# Point mutations in a minibinder against a class I SAM-dependent methyltransferase

Target, a class I SAM-dependent methyltransferase from Gammaproteobacteria: MTTPHQAVARIIDTTQPQTLLVCGVLAEEAGRHWQLHNKHSHLTTLTETSLKDAFPLPEIQDLALVTDVLEHLPRAQGEILLGQLRNYGTHQIAVVVKPDHGWSFTDFIALGFRRQAELESDGEPSTLYTYNIDTYNHKRAWNNPDNWANPEMWGKAWW

Starting binder, 65 residues: VDDDLSEEERRELELRFFQNVIRNYRRIFRRFGIFGNLSDDEVIEIYEFRQEMIRKFPHRLFRNR

Predicted starting complex, target first:
Amino acid sequence: MTTPHQAVARIIDTTQPQTLLVCGVLAEEAGRHWQLHNKHSHLTTLTETSLKDAFPLPEIQDLALVTDVLEHLPRAQGEILLGQLRNYGTHQIAVVVKPDHGWSFTDFIALGFRRQAELESDGEPSTLYTYNIDTYNHKRAWNNPDNWANPEMWGKAWW
Amino acid sequence: VDDDLSEEERRELELRFFQNVIRNYRRIFRRFGIFGNLSDDEVIEIYEFRQEMIRKFPHRLFRNR
């Protein structure tokens, strides 16, 4: 059975992120370790007190790790956190969450996530969910530039 | 995987997804005083445009100063 630490380490190693955002204890530890060995990477740390003012982020993240935090946040704030990360174009978001804290499988599906693995450390289970911009696509059938109601907004929405 | 989900459940989860997209964009728009009167469809257009551009050009697209 894969531990949360092993799962997070594998995701970082596979992604090789140049920009990394971490929120939560395990995520912060893994991010510091990555940055020590990859000094050109940029690490952004979100804390529960900084979440309110964190968005918009200063740059697009290759990877965001969210661990040990959804269990404490009011539900609405957790949905805002994950939705903001997705909306801002984070390439991959990895969430580790323990059972019985009000977050269900369908809650994550509704946010665009997939269940990747069941994890365990010292008899304590958790679940890994991921969102990946390359494999996720809830695109409405007739949404393309030619059919948009307000095409001049292209320049205004670009930053 | 999600093979236990019916077609109706998938459609409901897709609706919840877009509601979450809209809510989160409107939160940012309100905070910075921009796009205050966009329709839900227009907000979704912004989402789909940004996601497509970020997929194609992940390191050059969007920077806040």

The binder's first helix lies along target Ile80 to Tyr88 and Thr106 to Gly112. Its second helix meets target Ile133 and a tryptophan-rich stretch that includes Trp148, Trp154 and Trp158. All structures and binding outcomes are computational estimates, and none has been measured.

Mutations always refer to the binder. Each variant is compared with the parent, the best design up to that point, which stays in place unless a replacement is stated.

## 1. R31A and I54A

Predicted binding is weaker. In the first helix, Arg31 hydrogen-bonds to the target backbone at Lys52, Asp53 and Phe55, which alanine cannot reach. In the second, Ile54 touches target Ile60, Gly89 and Ile133, while Ala54 keeps only Gly89. Either truncation could be responsible.

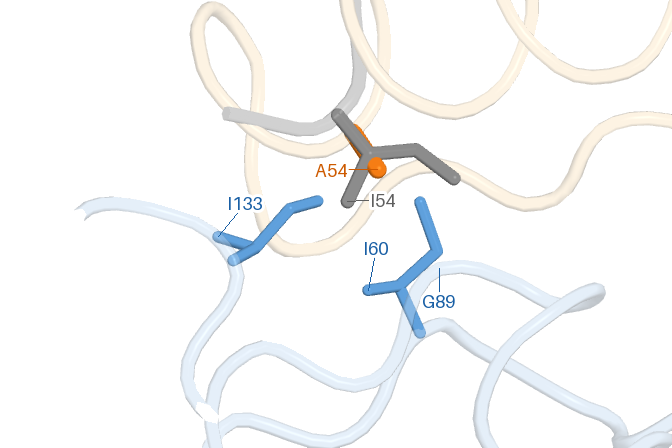
I54A near target Ile60, Gly89 and Ile133, with the old binder laid onto the new pose, the old side chain gray, the new one orange and target residues blue. Dashes in these pictures mark polar contacts in a single prediction; the discussion ignores those that don't recur across predictions.

## 2. N24A and N64M

This variant is predicted to bind much more weakly. Asn24, in the first helix, lies against target Gly83 and hydrogen-bonds to Gln84, whereas alanine only grazes the surface. Binder Phe17 and Val21 also lose backbone hydrogen bonds, suggesting a loosened helix. Met64, in the tail, gains contact with target Trp158, evidently without compensating.

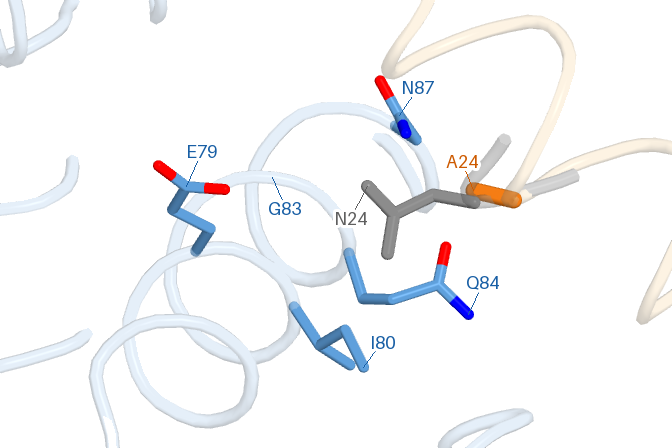
N24A beside target Ile80, Gly83, Gln84 and Asn87.

## 3. E45R and I54L

Predicted binding is essentially unchanged. In the second helix, Arg45 trades glutamate's contact with target Trp148 and hydrogen bond to the Ala149 backbone for contact with Trp142. Leu54 remains hydrophobic but only brushes isoleucine's partners. The pair is tolerated despite the charge reversal.

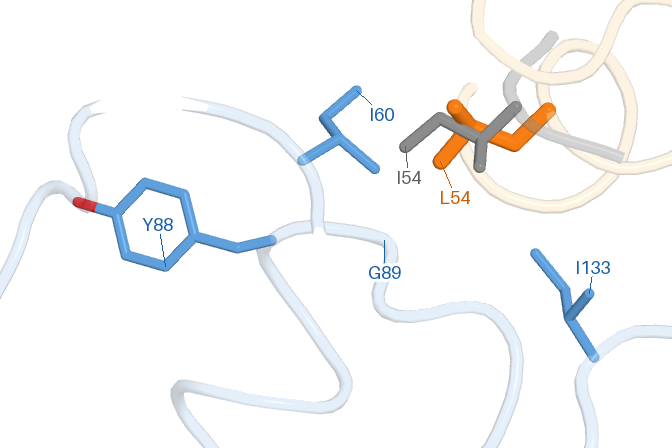
I54L among target Ile60, Tyr88, Gly89 and Ile133.

## 4. F49Y and N64R

The predicted effect is neutral. Tyr49 preserves the second helix's aromatic contact with target Trp148 and Trp154 and adds Pro145. Arg64 hydrogen-bonds to the target Trp158 backbone and touches Trp159. Binder Glu45 loses its hydrogen bond to target Ala149, so gains and losses may cancel.

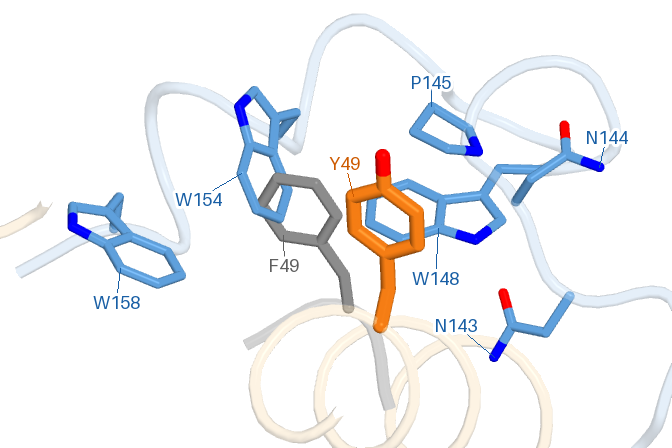
F49Y with target Pro145, Trp148, Trp154 and Trp158.

## 5. N20S and I46V

The pair is predicted to strengthen binding, and this variant becomes the parent. In the first helix, Ser20 keeps asparagine's hydrogen bond to target Arg86 while giving up Glu79 and Leu111. In the second, Val46 meets target Trp154 instead of Met153, and binder Glu45 also gains contact with Trp154. Smaller side chains may let the helices seat better, although the two contributions cannot be separated.

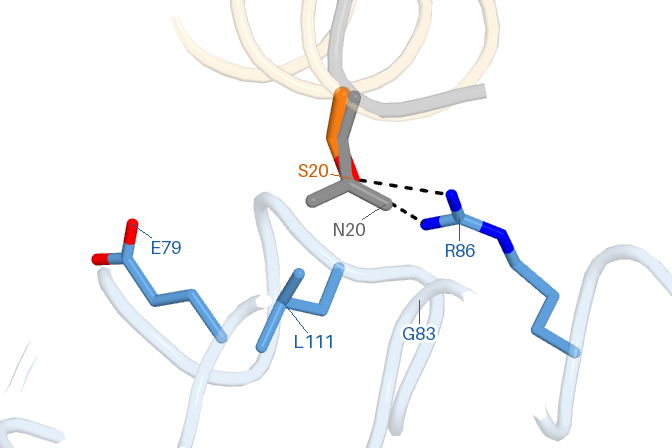
N20S near target Glu79, Gly83, Arg86 and Leu111.

## 6. E14K and M53F

Predicted binding is much weaker. Glu14, in the first helix, rests against target His138, which lysine scarcely reaches. Met53, in the second, touches target Trp158, but phenylalanine finds no lasting partner. A rigid ring may fit poorly where a flexible chain fits well, though the charge reversal could also contribute.

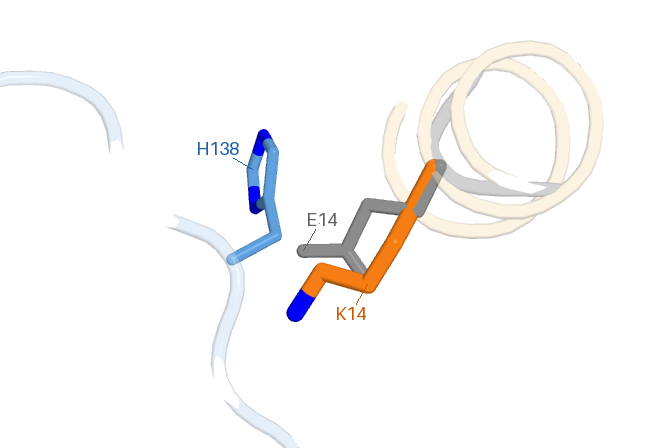
E14K beside target His138.

## 7. V21Q and F49L

The predicted effect is strongly negative, and the complex cannot be modelled reliably. In the parent, Val21 of the first helix hydrogen-bonds through its backbone to target Asn87, and Phe49 lies among target Trp148, Trp154, Gly155 and Trp158. Glutamine may crowd the first site, and leucine lacks a flat ring for the second, but neither explanation can be checked structurally.

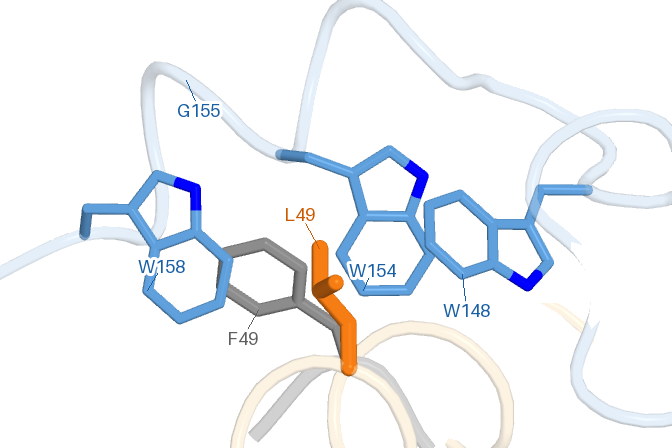
F49L with target Trp148, Trp154, Gly155 and Trp158.

## 8. L5M and R27Q

These mutations are predicted to weaken binding. Leu5, in the opening loop, touches target Phe105, and methionine does not hold that contact. In the first helix, Gln27 exchanges arginine's contact with target Ile80 for a hydrogen bond to Gln84. The new polar interaction apparently fails to repay the lost hydrophobic packing.

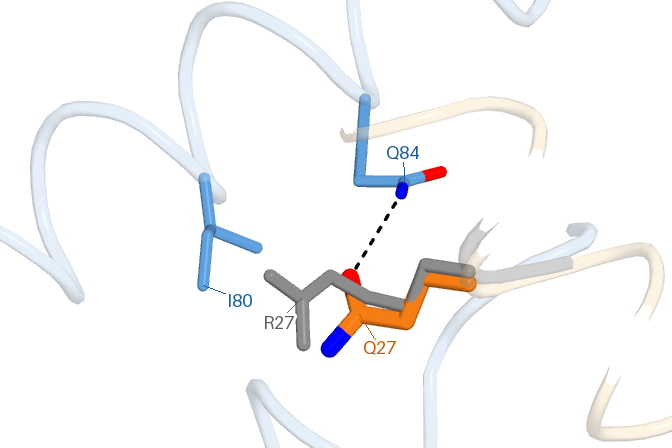
R27Q near target Ile80 and Gln84.

## 9. E14S and N24L

Predicted binding stays about the same. Ser14 lets go of target His138, while Leu24 covers target Ile80, Gly83 and Gln84 without asparagine's hydrogen bonds. Taken with variant 2, this suggests that filling the space at position 24 matters more than polarity. The contact made by Glu14 also appears dispensable here.

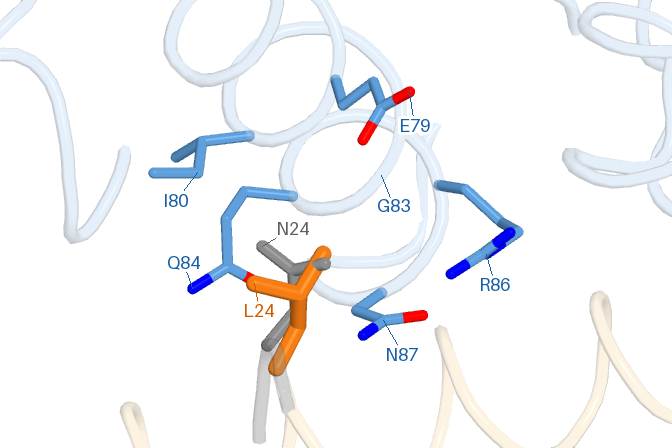
N24L against target Ile80, Gly83 and Gln84.

## 10. F17I and S20Y

Predicted binding is far weaker, with no dependable placement of the binder. The parent's Phe17 anchors the first helix among target Arg86, Ala110, Leu111, Gly112, Tyr136 and His138. Branched isoleucine may fill that space poorly. Tyrosine may also be too large where Ser20 hydrogen-bonds to target Arg86.

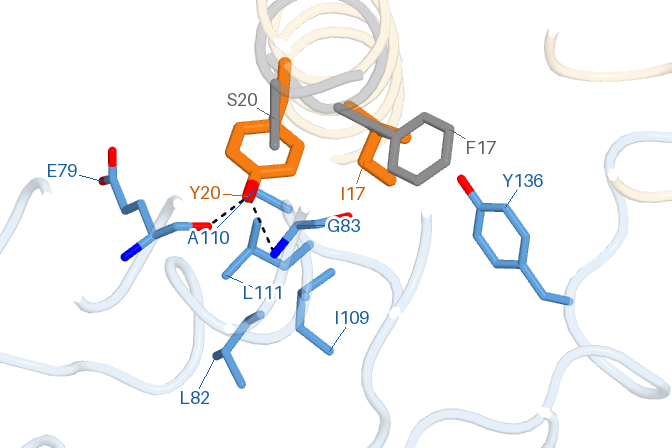
F17I and S20Y near target Glu79, Gly83, Ala110, Leu111 and Tyr136.

## 11. V46F and Q51M

This variant is predicted to bind more tightly and becomes the parent. Phe46 keeps valine's contact with target Trp154 and extends to Ala157 and Trp159, plausibly because a ring suits this aromatic surface. Further along the second helix, Met51 retains contact with target Ile133 but gives up glutamine's hydrogen bonds to the Arg86 backbone and Tyr131. Added hydrophobic burial may outweigh that loss, though neither mutation is tested alone.

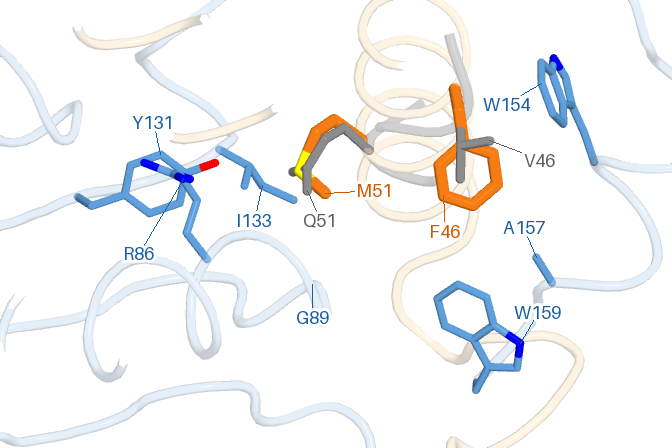
Q51M and V46F with target Arg86, Tyr131, Ile133, Trp154, Ala157 and Trp159.

## 12. F46W and M51L

The predicted effect is negative. Trp46 keeps phenylalanine's partners and adds target Trp148 and Met153, while Leu51 adds Tyr136 to Ile133. Elsewhere, binder Phe35 loses target Met153. The broader contacts do not explain the outcome, although the larger ring or branched chain could strain the fit.

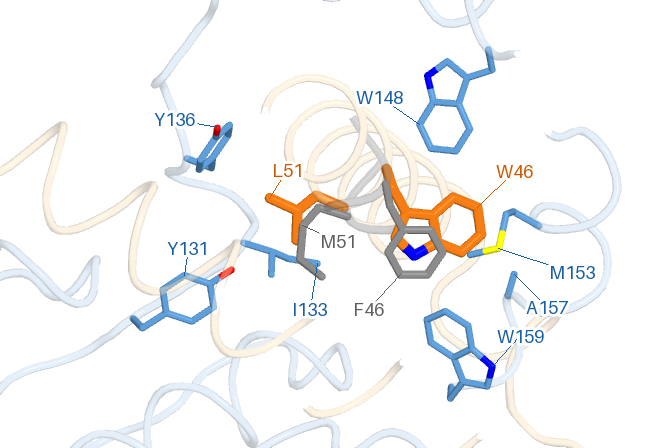
F46W and M51L near target Ile133, Tyr136, Trp148, Met153 and Trp159.

## 13. R27M and I28E

Binding is predicted to weaken. Met27 keeps target Ile80 but loses Gln84. Its neighbor Ile28 fits among target Gln84, Asn87, Tyr88 and Trp159, whereas glutamate makes only glancing contact with Gln84. Placing a charge against this partly aromatic patch is a likely cost.

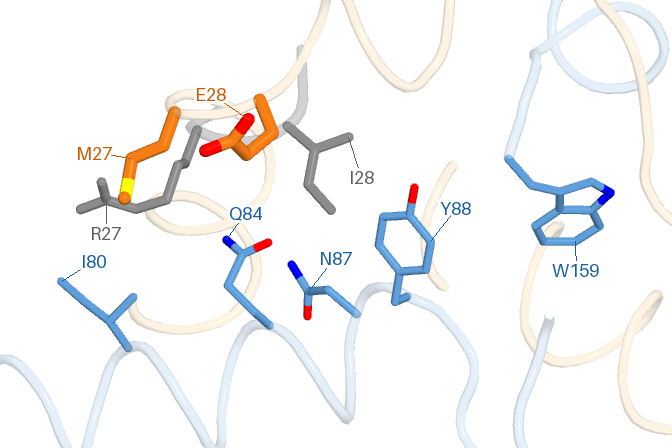
I28E and R27M beside target Ile80, Gln84, Asn87, Tyr88 and Trp159.

## 14. I44F and F49R

Predicted binding is weaker. In the second helix, Phe44 touches target Arg140 just as isoleucine does. Arg49 still lies against target Trp148 and Trp154 but loses Trp158. Arginine can stack against tryptophan, yet it may replace a neutral ring poorly here. Binder Asn24, Arg27 and Ile28 also shed contacts.

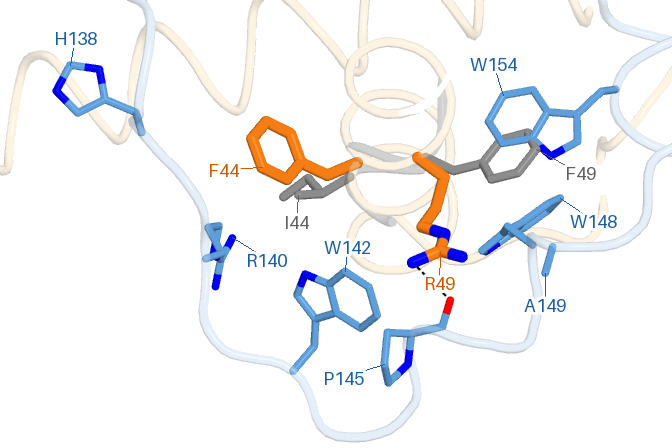
F49R and I44F with target Arg140, Trp148 and Trp154.

## 15. F17R and I54T

The pair is predicted to weaken binding sharply, and no trustworthy complex emerges. Arginine would put a positive charge in the Phe17 site, beside target Arg86. Threonine would make Ile54's contact with target Gly89 and Ile133 smaller and more polar. Together with variant 10, this points to a need for Phe17, without isolating it.

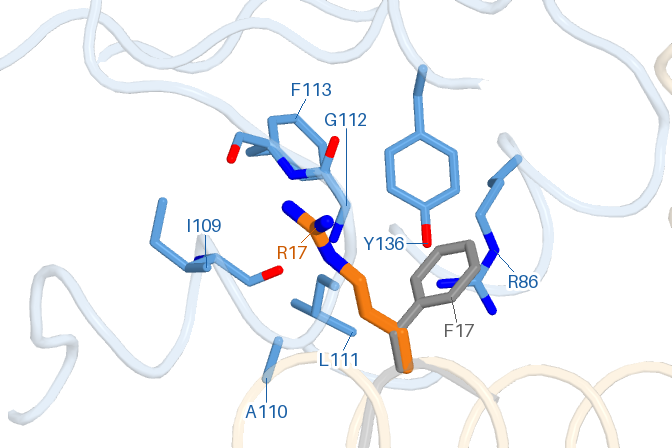
F17R near target Arg86, Ala110, Leu111 and Tyr136, with the variant laid onto the earlier design's pose.

## 16. V21A and F49R

The predicted effect is strongly negative, and the binding mode becomes uncertain. Alanine trims Val21 beside target Asn87, while arginine again replaces the ring facing the target tryptophans. F49R is less damaging in variant 14, where it accompanies I44F, so V21A may add to the cost.

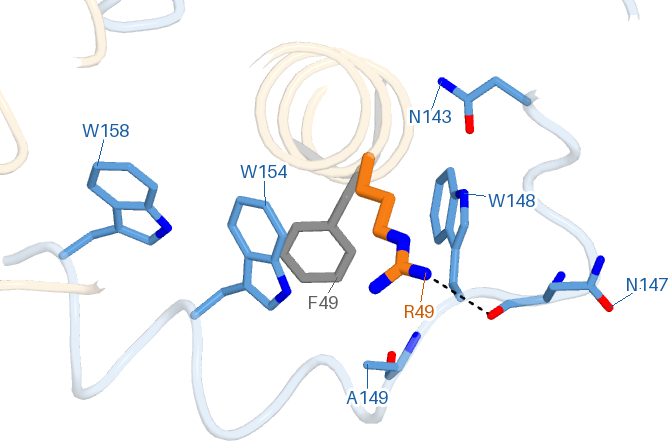
F49R among target Trp148, Trp154 and Trp158.

## 17. V21A and L61Q

This variant is predicted to bind more weakly. Ala21 retains the backbone hydrogen bond to target Asn87, but neighboring binder Ser20 loses its backbone bond to target Arg86. Neither leucine nor glutamine at tail position 61 holds a target contact. V21A is thus the likelier cause, perhaps because valine's bulk helps position the helix.

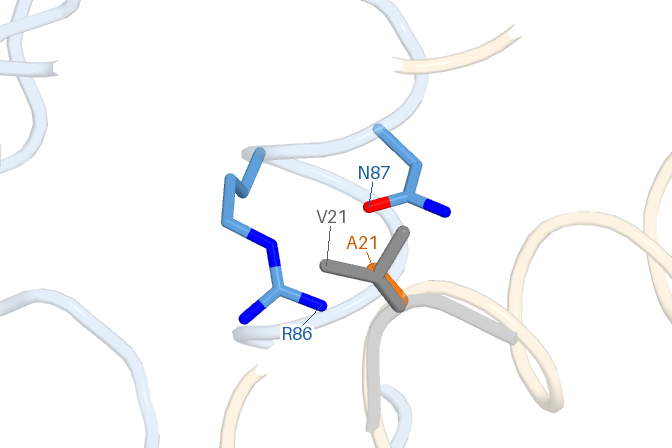
V21A beside target Arg86 and Asn87.

## Best design

Variant 11 is the best overall, carrying N20S, I46F and Q51M relative to the start. Its modelled interface is confident, and its predicted binding is much stronger than that of the starting binder.

Final sequence: VDDDLSEEERRELELRFFQSVIRNYRRIFRRFGIFGNLSDDEVIEFYEFRMEMIRKFPHRLFRNR

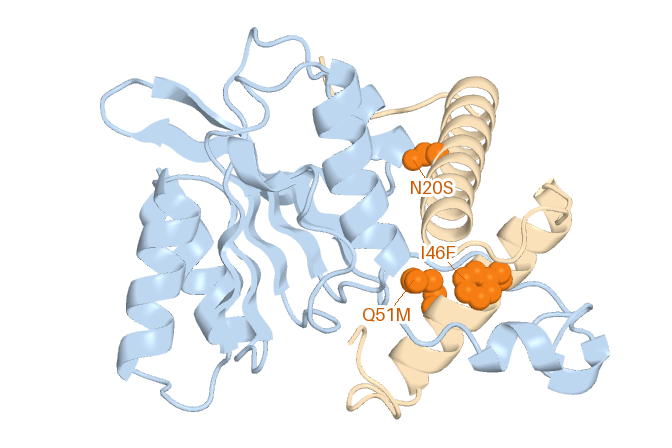
The final complex, with the target pale blue, the binder pale orange and side chains that differ from the start as orange spheres.

## What the target wants from a binder

Because mutations come in pairs, preferences at single positions are inferences. On the binder's first helix, the predictions favor phenylalanine at 17 against target Ala110 to Gly112, a small hydrogen-bonding serine at 20 facing target Arg86, and valine at 21. They favor asparagine or leucine at 24 over target Gly83 and Gln84, arginine at 27 beside target Ile80, and hydrophobic isoleucine at 28 against target Tyr88 and Trp159.

On the second helix, the predictions favor aromatic rings facing the target tryptophans: phenylalanine at 46, and phenylalanine or tyrosine at 49. Methionine suits 51, beside target Ile133, and 53, beside target Trp158, while isoleucine or leucine suits 54.

The predictions disfavor losing the rings at binder positions 17 and 49, placing charge at 17, 28 or 49, and shrinking 21, 24, 31 or 54. Extra bulk is no guarantee either, since variants with Tyr20, Trp46 or Phe53 are all predicted to bind more weakly than their parents.